# Shaping a Nanobody to Fit a Response Regulator

The target is a response regulator from the bacterial family Desulfobulbaceae, and the sequence used here may represent just one of its domains. The binding site spans a short strand and the helices and loops around it, mixing hydrophobic side chains with charged ones.

Target sequence: MLKILVVDDDAANCLLLRAHLENYGKSEIADNGEEALEAVKHSLDIGEPYDLICLDIMMPMMDGNETLRNIRDMEEDAKNSGISQSPSKIIMTTALGDIKTVFESYDNLCDAYLQKPIKKAALLKALVELKLIHNANKPQTK

Starting nanobody (VHH) sequence: QVQLVETGGGLVQPGGSLRLSCTASGFTLYNYNTTWYRQAPGKQRELVAVIFKFDLGTNYTDSVRGRFTISRDNTKNMVYLQMNSLKPEDTAVYYCNVKSLGSWGQGTQVTVSS

Here is the predicted structure of the unmutated complex.
């Protein structure tokens, strides 16, 4: 069962992703970048890092690219302190028309991109390709 | 050796079509995001289109949406840019790129003029 964080300021997107992921893990929700950073910091502090973070690129105040950089900084700090050795898999979610923000700030910090609206098949394919689940559609029990 | 080669550029009249090809060697395009950029004389290089790794989707800059289509043929290890309804403002050198590998092609010239 995966530990999952879904970060999106649109409640409908959060519910959609939670529904797609319900058989693979528990999805926690953050509706902005600051809440996401608080959730990640807490998860690292208690030694229970997220396996998967789904992160919206276009959010008000702190956008997804800034959030992504801050998450990776926290993970590096935790690694240097001996708390966690494996970074979360981060899938960025993008809307139609977000291409400039995605590629002008792209620097290999995330593991994959998915375009909204997020189709269940595309999401599960990404999880298989990122080695988070086996043989699509069937979550690992443990 | 990682290499990208663009082909398919040329002269075309406004309203015409071209298909650009990007052939990769030394790596498998399926595992990488592949982007088309273009650069017109005296302008900065701009994003045109992306096809995401693992066939997870595509996206386009607003000025080409509905006219251009990016696609990938995984058996030939090629990415295409189908350009329809071409306009003079589409005149540029077009490059394919895999940013995570730092890999660029040499570019192919597209000229749209009456």
């Amino acid at each position: 069962m995966l530990k999952i964080l879904v970060v999106d300021d649109d409640a409908a997107n959060c519910l959609l992703l939670r529904a797609h992921l319900e058989n693979y893990g528990k999805s926690e929700i953050a509706d902005n970048g600051e809440e996401a950073l608080e959730a990640v910091k807490h998860s690292l502090d208690i030694g229970e890092p997220y396996d998967l973070i789904c992160l919206d690129i276009m959010m008000p105040m702190m956008d997804g690219n800034e959030t992504l950089r801050n998450i990776r900084d926290m993970e590096e700090d935790a690694k240097n302190s001996g708390i966690s050795q494996s970074p979360s898999k981060i899938i960025m979610t993008t809307a139609l028309g977000d291409i400039k923000t995605v590629f002008e700030s792209y620097d290999n910090l995330c593991d994959a991109y998915l375009q909204k609206p997020i189709k269940k098949a595309a999401l599960l394919k990404a999880l298989v390709e990122l080695k988070l689940i086996h043989n699509a559609n069937k979550p690992q029990t443990k | 050796q990682v290499q990208l080669v663009e082909t398919g550029g040329g002269l075309v009249q406004p309203g015409g079509s071209l298909r650009l090809s990007c052939t990769a060697s030394g790596f498998t395009l399926y595992n990488y995001n592949t982007t088309w950029y273009r650069q017109a004389p005296g302008k900065q290089r701009e994003l045109v289109a992306v096809i995401f790794k693992f066939d997870l989707g595509t996206n386009y800059t607003d000025s080409v949406r509905g006219r251009f289509t990016i696609s990938r043929d995984n058996t030939k290890n090629m990415v295409y840019l189908q350009m329809n309804s071409l306009k003079p403002e589409d005149t540029a050198v077009y490059y394919c790129n895999v940013k995570s590998l730092g890999s660029w092609g040499q570019g192919t010239q597209v000229t749209v003029s009456s």

Residues are numbered sequentially along each chain, not by an antibody convention. Every structure and binding verdict here comes from computation rather than experiment.

At the start, the binder's CDR2 loop lies against the target's strand around Y113 and the helix bearing K125 and E129. CDR1 also reaches Y113 and E129, while framework residues and CDR3 meet the region from L96 to F103. Each mutant is made from the best design so far and compared with it.

## 1. V50L

The binder's V50, in CDR2, packs against the target's I99. Consider V50L, which tends to leave predicted binding alone.

Leucine keeps the I99 contact, although the binder's N59 loses its hydrogen bonds to the target backbone at A95 and G97. This hydrophobic spot apparently accepts either side chain. Valine stays.

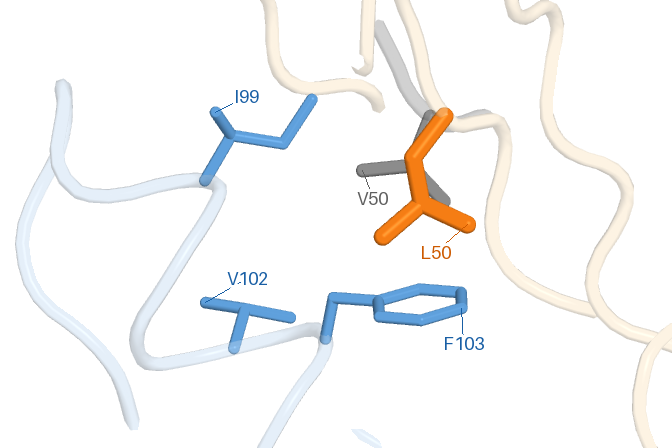
V50L is shown near the target's I99, V102 and F103, with the old side chain gray, the new one orange and target residues blue. Only one of the repeated predictions is pictured each time, with dashes for its possible hydrogen bonds; a bond that most other predictions lack is treated as absent in the text.

## 2. F52I

Also in CDR2, the binder's F52 rests against the target's Y113. Adding F52I should, by prediction, make binding much weaker.

The mutant has no reliable bound pose. Isoleucine is hydrophobic too, but its short, branched shape probably cannot replace a flat ring against tyrosine. F52 is retained.

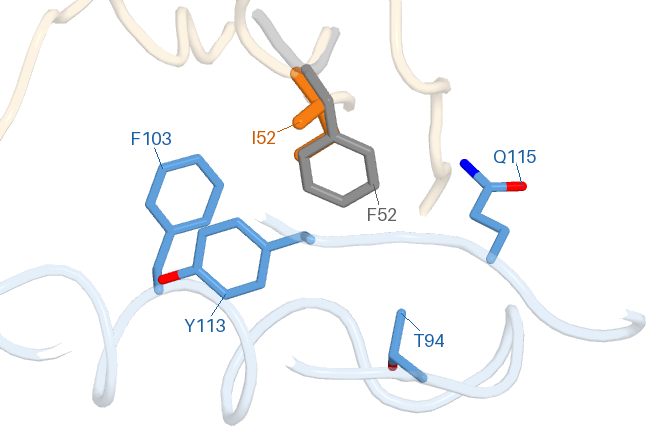
F52I is shown with the target's T94, F103, Y113 and Q115.

## 3. F54D

The binder's F54, in CDR2, lies against the target's E129 and makes a backbone hydrogen bond to K125. The modelled result for F54D is severely impaired binding.

No convincing complex emerges. Aspartate removes the broad packing surface and would bring a negative charge close to E129, either of which could be responsible. The mutation is discarded.

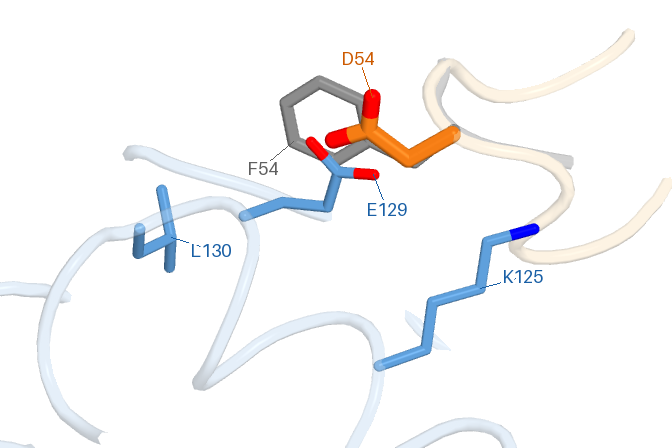
F54D is overlaid on the earlier design's pose, beside the target's K125, E129 and L130.

## 4. T58S

The binder's T58, in CDR2, only grazes the target's Q115. The computed binding outlook for T58S is likely neutral.

Serine grazes Q115 in the same way, and the binder's N59 loses its hydrogen bond to the target's G97 backbone. Threonine's extra methyl group seems to contribute little, but removing it brings no advantage, so T58 stays.

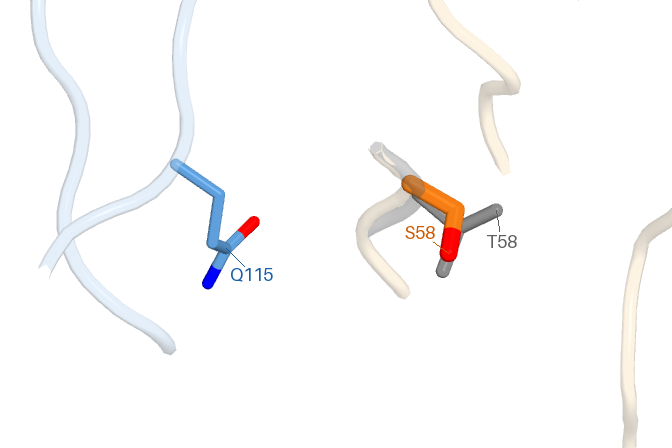
T58S is shown next to the target's Q115.

## 5. Y30Q

In CDR1, the binder's Y30 both packs against the target's E129 and hydrogen-bonds to it. Here is what Y30Q does to this binder: it sharply lowers predicted affinity.

The mutant cannot be placed on the target with confidence. Glutamine can donate a hydrogen bond, so the loss suggests that tyrosine's reach and rigid ring matter as well. Y30 is kept.

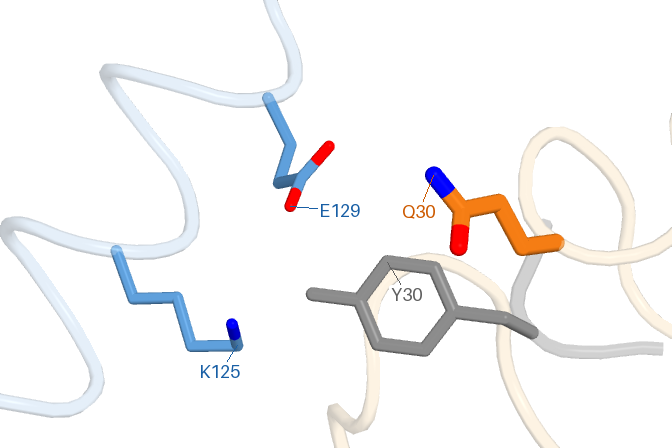
Y30Q is shown with the target's K125 and E129.

## 6. F52A

Alanine trims the binder's F52, which contacts the target's Y113, down to a methyl group. The F52A change seems to hurt predicted binding badly.

As with isoleucine, there is no dependable pose. Removing the ring probably leaves a gap beside Y113, and the mutation is dropped.

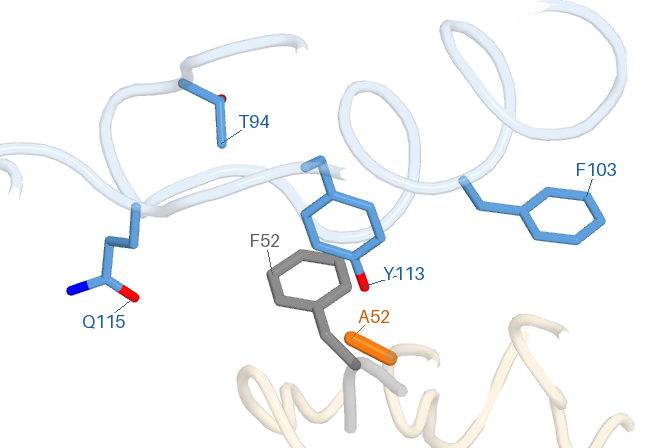
F52A is shown among the target's T94, F103, Y113 and Q115.

## 7. D55Q

The binder's D55, in CDR2, makes only slight contact with the target's K125. Consider D55Q, which tends to worsen modelled binding.

Glutamine stays just within reach of K125, and the binder's N59 loses its hydrogen bond to the target's G97 backbone. That bond also disappears harmlessly in T58S, so the contacts do not explain the decline. Aspartate may attract the lysine at a distance or help shape the loop. It remains in place.

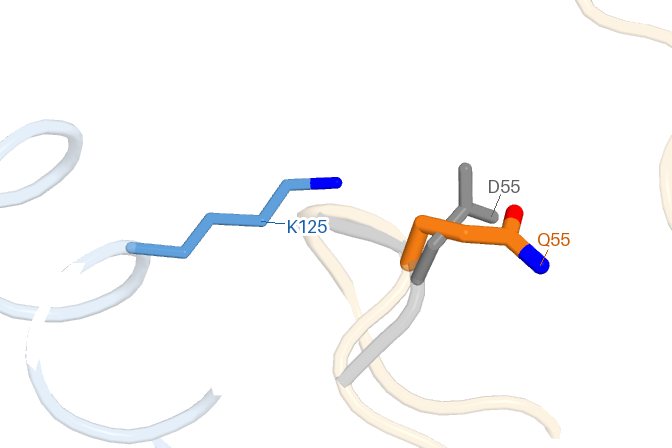
D55Q is shown beside the target's K125.

## 8. F52M

Methionine offers a long, flexible hydrophobic chain where the binder's F52 meets the target's Y113. Adding F52M is expected to make binding far weaker.

Again no trustworthy pose is found. Taken with isoleucine and alanine, this suggests that hydrophobicity alone is insufficient and that the site favors an aromatic ring. Phenylalanine stays.

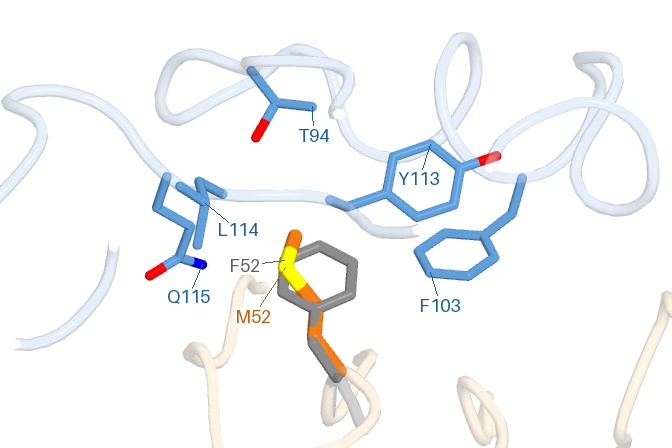
F52M is shown with the target's T94, F103, Y113, L114 and Q115.

## 9. Y30D

Aspartate replaces the binder's Y30, the packing and hydrogen-bonding partner of the target's E129. For Y30D, the prediction is greatly impaired binding.

The bound arrangement becomes uncertain. Aspartate is short, normally cannot donate a side-chain hydrogen bond, and may repel E129. Since neutral glutamine also fares badly, loss of the tyrosine is probably damaging regardless of charge. Y30 is retained.

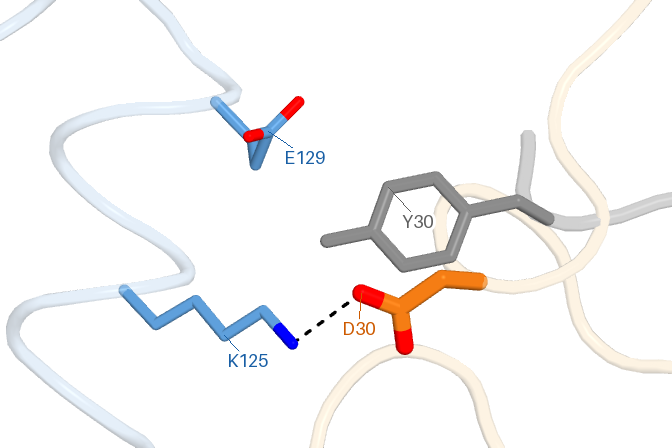
Y30D is shown near the target's K125 and E129.

## 10. D55L

Leucine puts a hydrophobic group in place of the binder's D55, which brushes the target's K125. The predicted binding outlook for D55L is strongly negative.

This mutant has no credible pose. Both replacements at position 55 remove the charge, and leucine also gives up polarity, which may account for its larger penalty. A residue with little direct contact can still matter, and D55 stays.

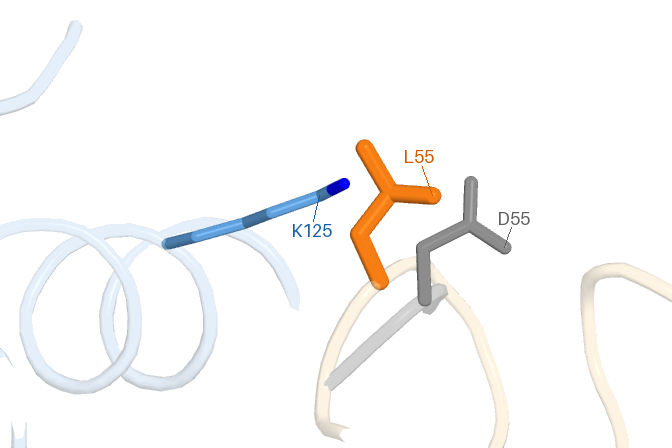
D55L is overlaid on the earlier design's pose, next to the target's K125.

## 11. T58F

Phenylalanine adds a bulky ring at the binder's T58, on the fringe of the target's Q115. Here is what T58F does in the model: it keeps affinity about the same.

The ring scarcely meets Q115. The binder's D55 gains a salt bridge to the target's K125, but without a clear overall benefit. With both serine and phenylalanine tolerated, this side chain probably contributes little to the interface. Threonine is kept.

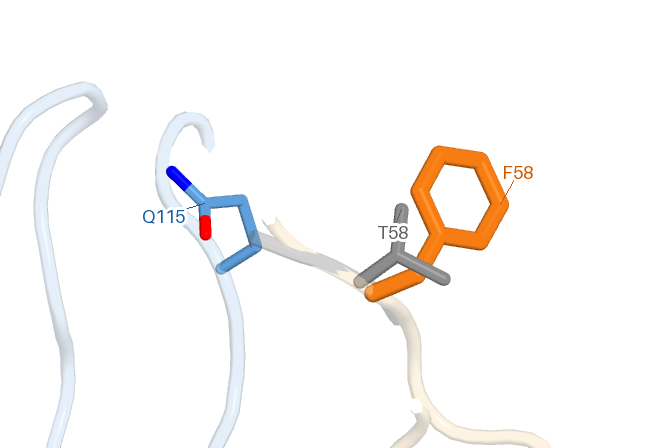
T58F is shown beside the target's Q115.

## 12. L56K

The binder's L56, in CDR2, nestles among the target's L114, A122, K125 and A126. The L56K change seems to hurt computed binding severely.

No reliable complex is predicted. Lysine would push a charge into a largely hydrophobic recess, close to the like charge of K125. Leucine appears much better suited and is retained.

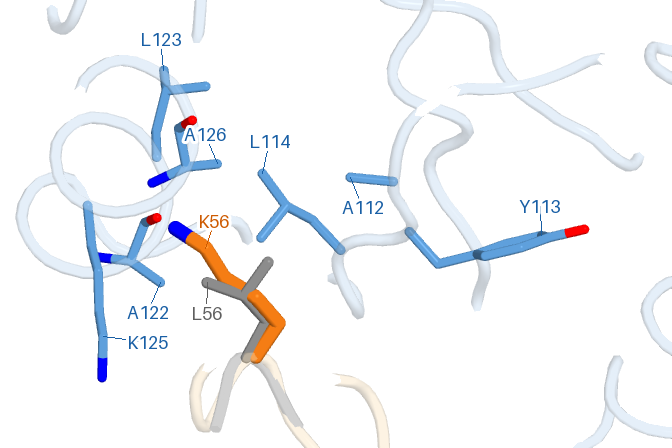
L56K is overlaid on the earlier design's pose, among the target's A112, Y113, L114, A122, L123, K125 and A126.

## 13. K99P

In CDR3, the binder's K99 hydrogen-bonds to the backbone of the target's F103. Consider K99P, which tends to improve predicted binding.

Proline gives up that bond and only lightly touches the target's F103 and D107, but the binder's neighboring S100 gains a backbone hydrogen bond to D107. Removing the long, charged lysine may let the loop settle more favorably. K99P is carried forward in the best design so far.

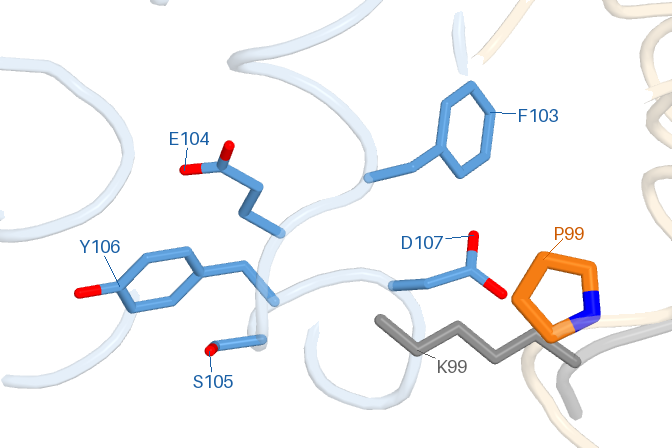
K99P is shown with the target's F103, E104, S105, Y106 and D107.

## 14. P99F

Phenylalanine now replaces the binder's P99, which skims the target's F103 and D107. Adding P99F should make predicted binding little different.

The ring packs against the target's E104, and the binder's N33 picks up contact with the target's Y113. Because two such different residues do about equally well, the preceding gain probably owes more to losing lysine than to proline's rigidity. P99 stays.

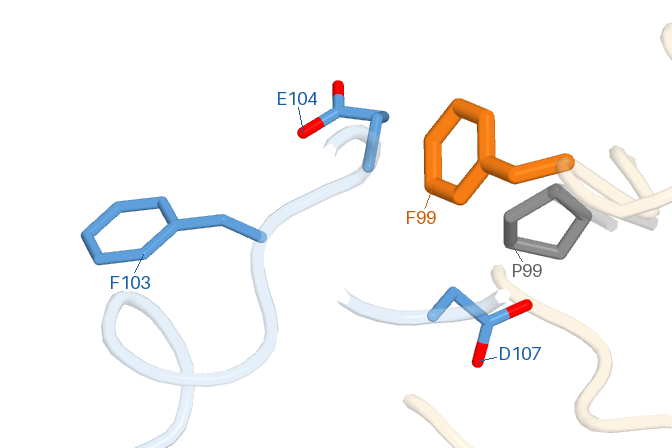
P99F is shown near the target's F103, E104 and D107.

## 15. Y30W

Tryptophan supplies a larger aromatic group at the binder's Y30, which packs and hydrogen-bonds with the target's E129. The modelled result for Y30W is impaired binding.

The new ring makes only glancing contact with the target's K125 and E129, and the hydrogen bond is gone. Unlike the glutamine and aspartate mutants, this one keeps a pose. A ring may therefore do part of the job, with tyrosine's shape and hydroxyl completing it. Y30 is kept.

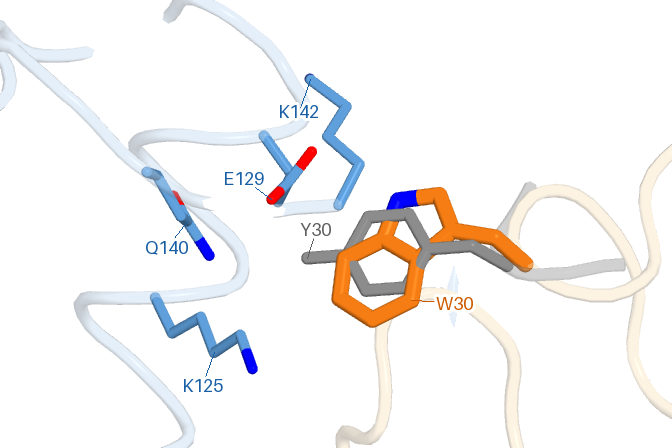
Y30W is shown with the target's K125, E129, Q140 and K142.

## 16. N33D

In the best design so far, the binder's N33, in CDR1, packs against the target's F103 and hydrogen-bonds to D107. The computed binding outlook for N33D is likely positive.

Aspartate hydrogen-bonds to the target's Y106 instead, a plausible pairing since a carboxylate is a strong acceptor. The binder's T58 gains a backbone hydrogen bond to the target's Q115, while its N59 packs against the target's L96 and bonds to that residue's backbone. In exchange, the binder's K53 loses its packing on the target's A112, and its S100 loses the bond to D107.

The gain may thus reflect a small resettling of the whole interface as much as the new bond. N33D joins K99P in the best design so far.

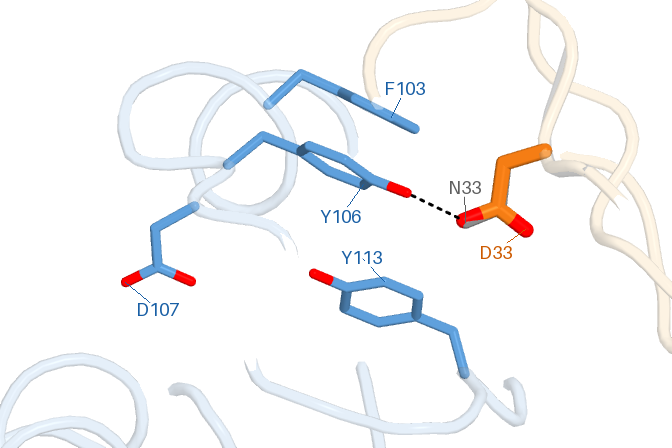
N33D is shown with the target's F103, Y106, D107 and Y113.

## 17. F54R

The binder's F54 now packs against the target's E129 and L130, and keeps its backbone hydrogen bond to K125. Here is what F54R does to this binder: it lowers predicted affinity drastically.

Although arginine could in principle pair with E129, no confident placement results. Charges of both signs fare badly here, suggesting that the helix surface calls for hydrophobic packing. F54 remains.

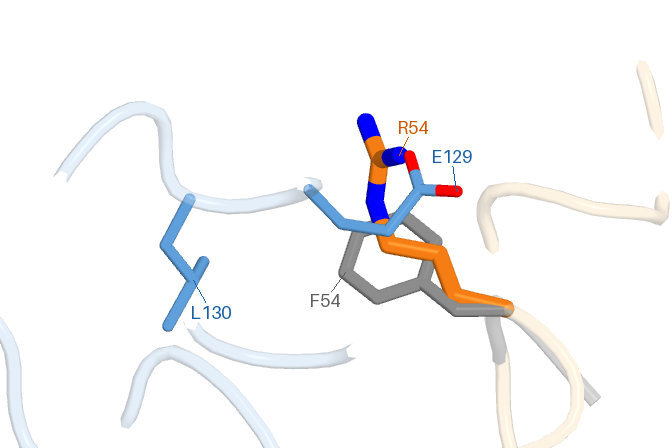
F54R is overlaid on the earlier design's pose, beside the target's E129 and L130.

## 18. F52W

Tryptophan enlarges the ring of the binder's F52, which now contacts the target's F103 and Y113. The F52W change seems to help predicted binding.

W52 keeps both contacts, extends to the target's I99, V102 and Q115, and hydrogen-bonds to Q115. The indole probably preserves the flat face that isoleucine, alanine and methionine lack, while filling more space and adding a hydrogen-bond donor. F52W is carried forward.

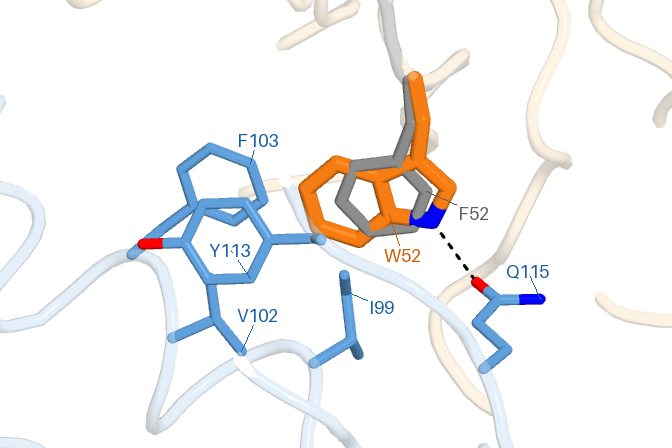
F52W is shown among the target's I99, V102, F103, Y113 and Q115.

## The resulting design

The best design overall combines N33D, F52W and K99P. It has a confidently modelled interface and is predicted to bind far better than the starting nanobody.

Final sequence: QVQLVETGGGLVQPGGSLRLSCTASGFTLYNYDTTWYRQAPGKQRELVAVIWKFDLGTNYTDSVRGRFTISRDNTKNMVYLQMNSLKPEDTAVYYCNVPSLGSWGQGTQVTVSS

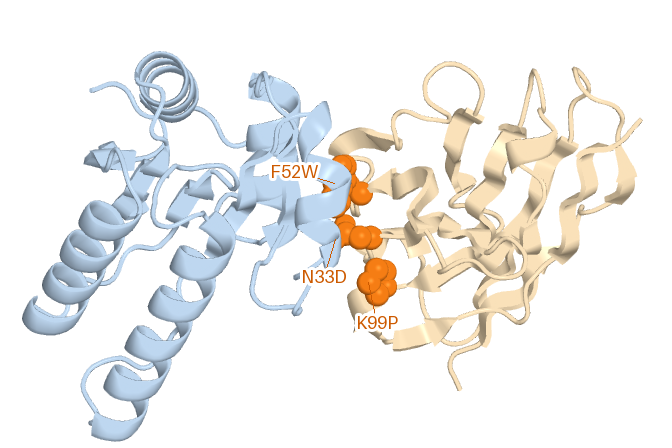
The final complex is shown with the target pale blue, the binder pale orange and the side chains that differ from the start as orange spheres.

## What this target wants from a binder

The predictions favor an interface built around CDR2. Binder position 52 calls for a large aromatic residue, preferably tryptophan, against the target's I99, V102, F103, Y113 and Q115. Along the target's K125 helix, they favor phenylalanine at binder position 54 to cover E129 and L130, leucine at 56 to fill the recess by L114 and A126, and tyrosine at 30 to pack and bond with E129.

Acidic residues are favored at two binder positions: aspartate at 33 to meet the target's Y106, and aspartate at 55 near its K125. At binder position 99, proline or phenylalanine is preferable to lysine. Positions 50 and 58 look more forgiving, with valine or leucine accepted at the first and both small and bulky side chains at the second.

The predictions argue against nonaromatic residues at binder position 52, charges at 54, lysine at 56, and replacing either Y30 or D55. Above all, they favor keeping the rings and hydrophobic side chains that fit this surface, even where a nearby target charge seems to invite a salt bridge.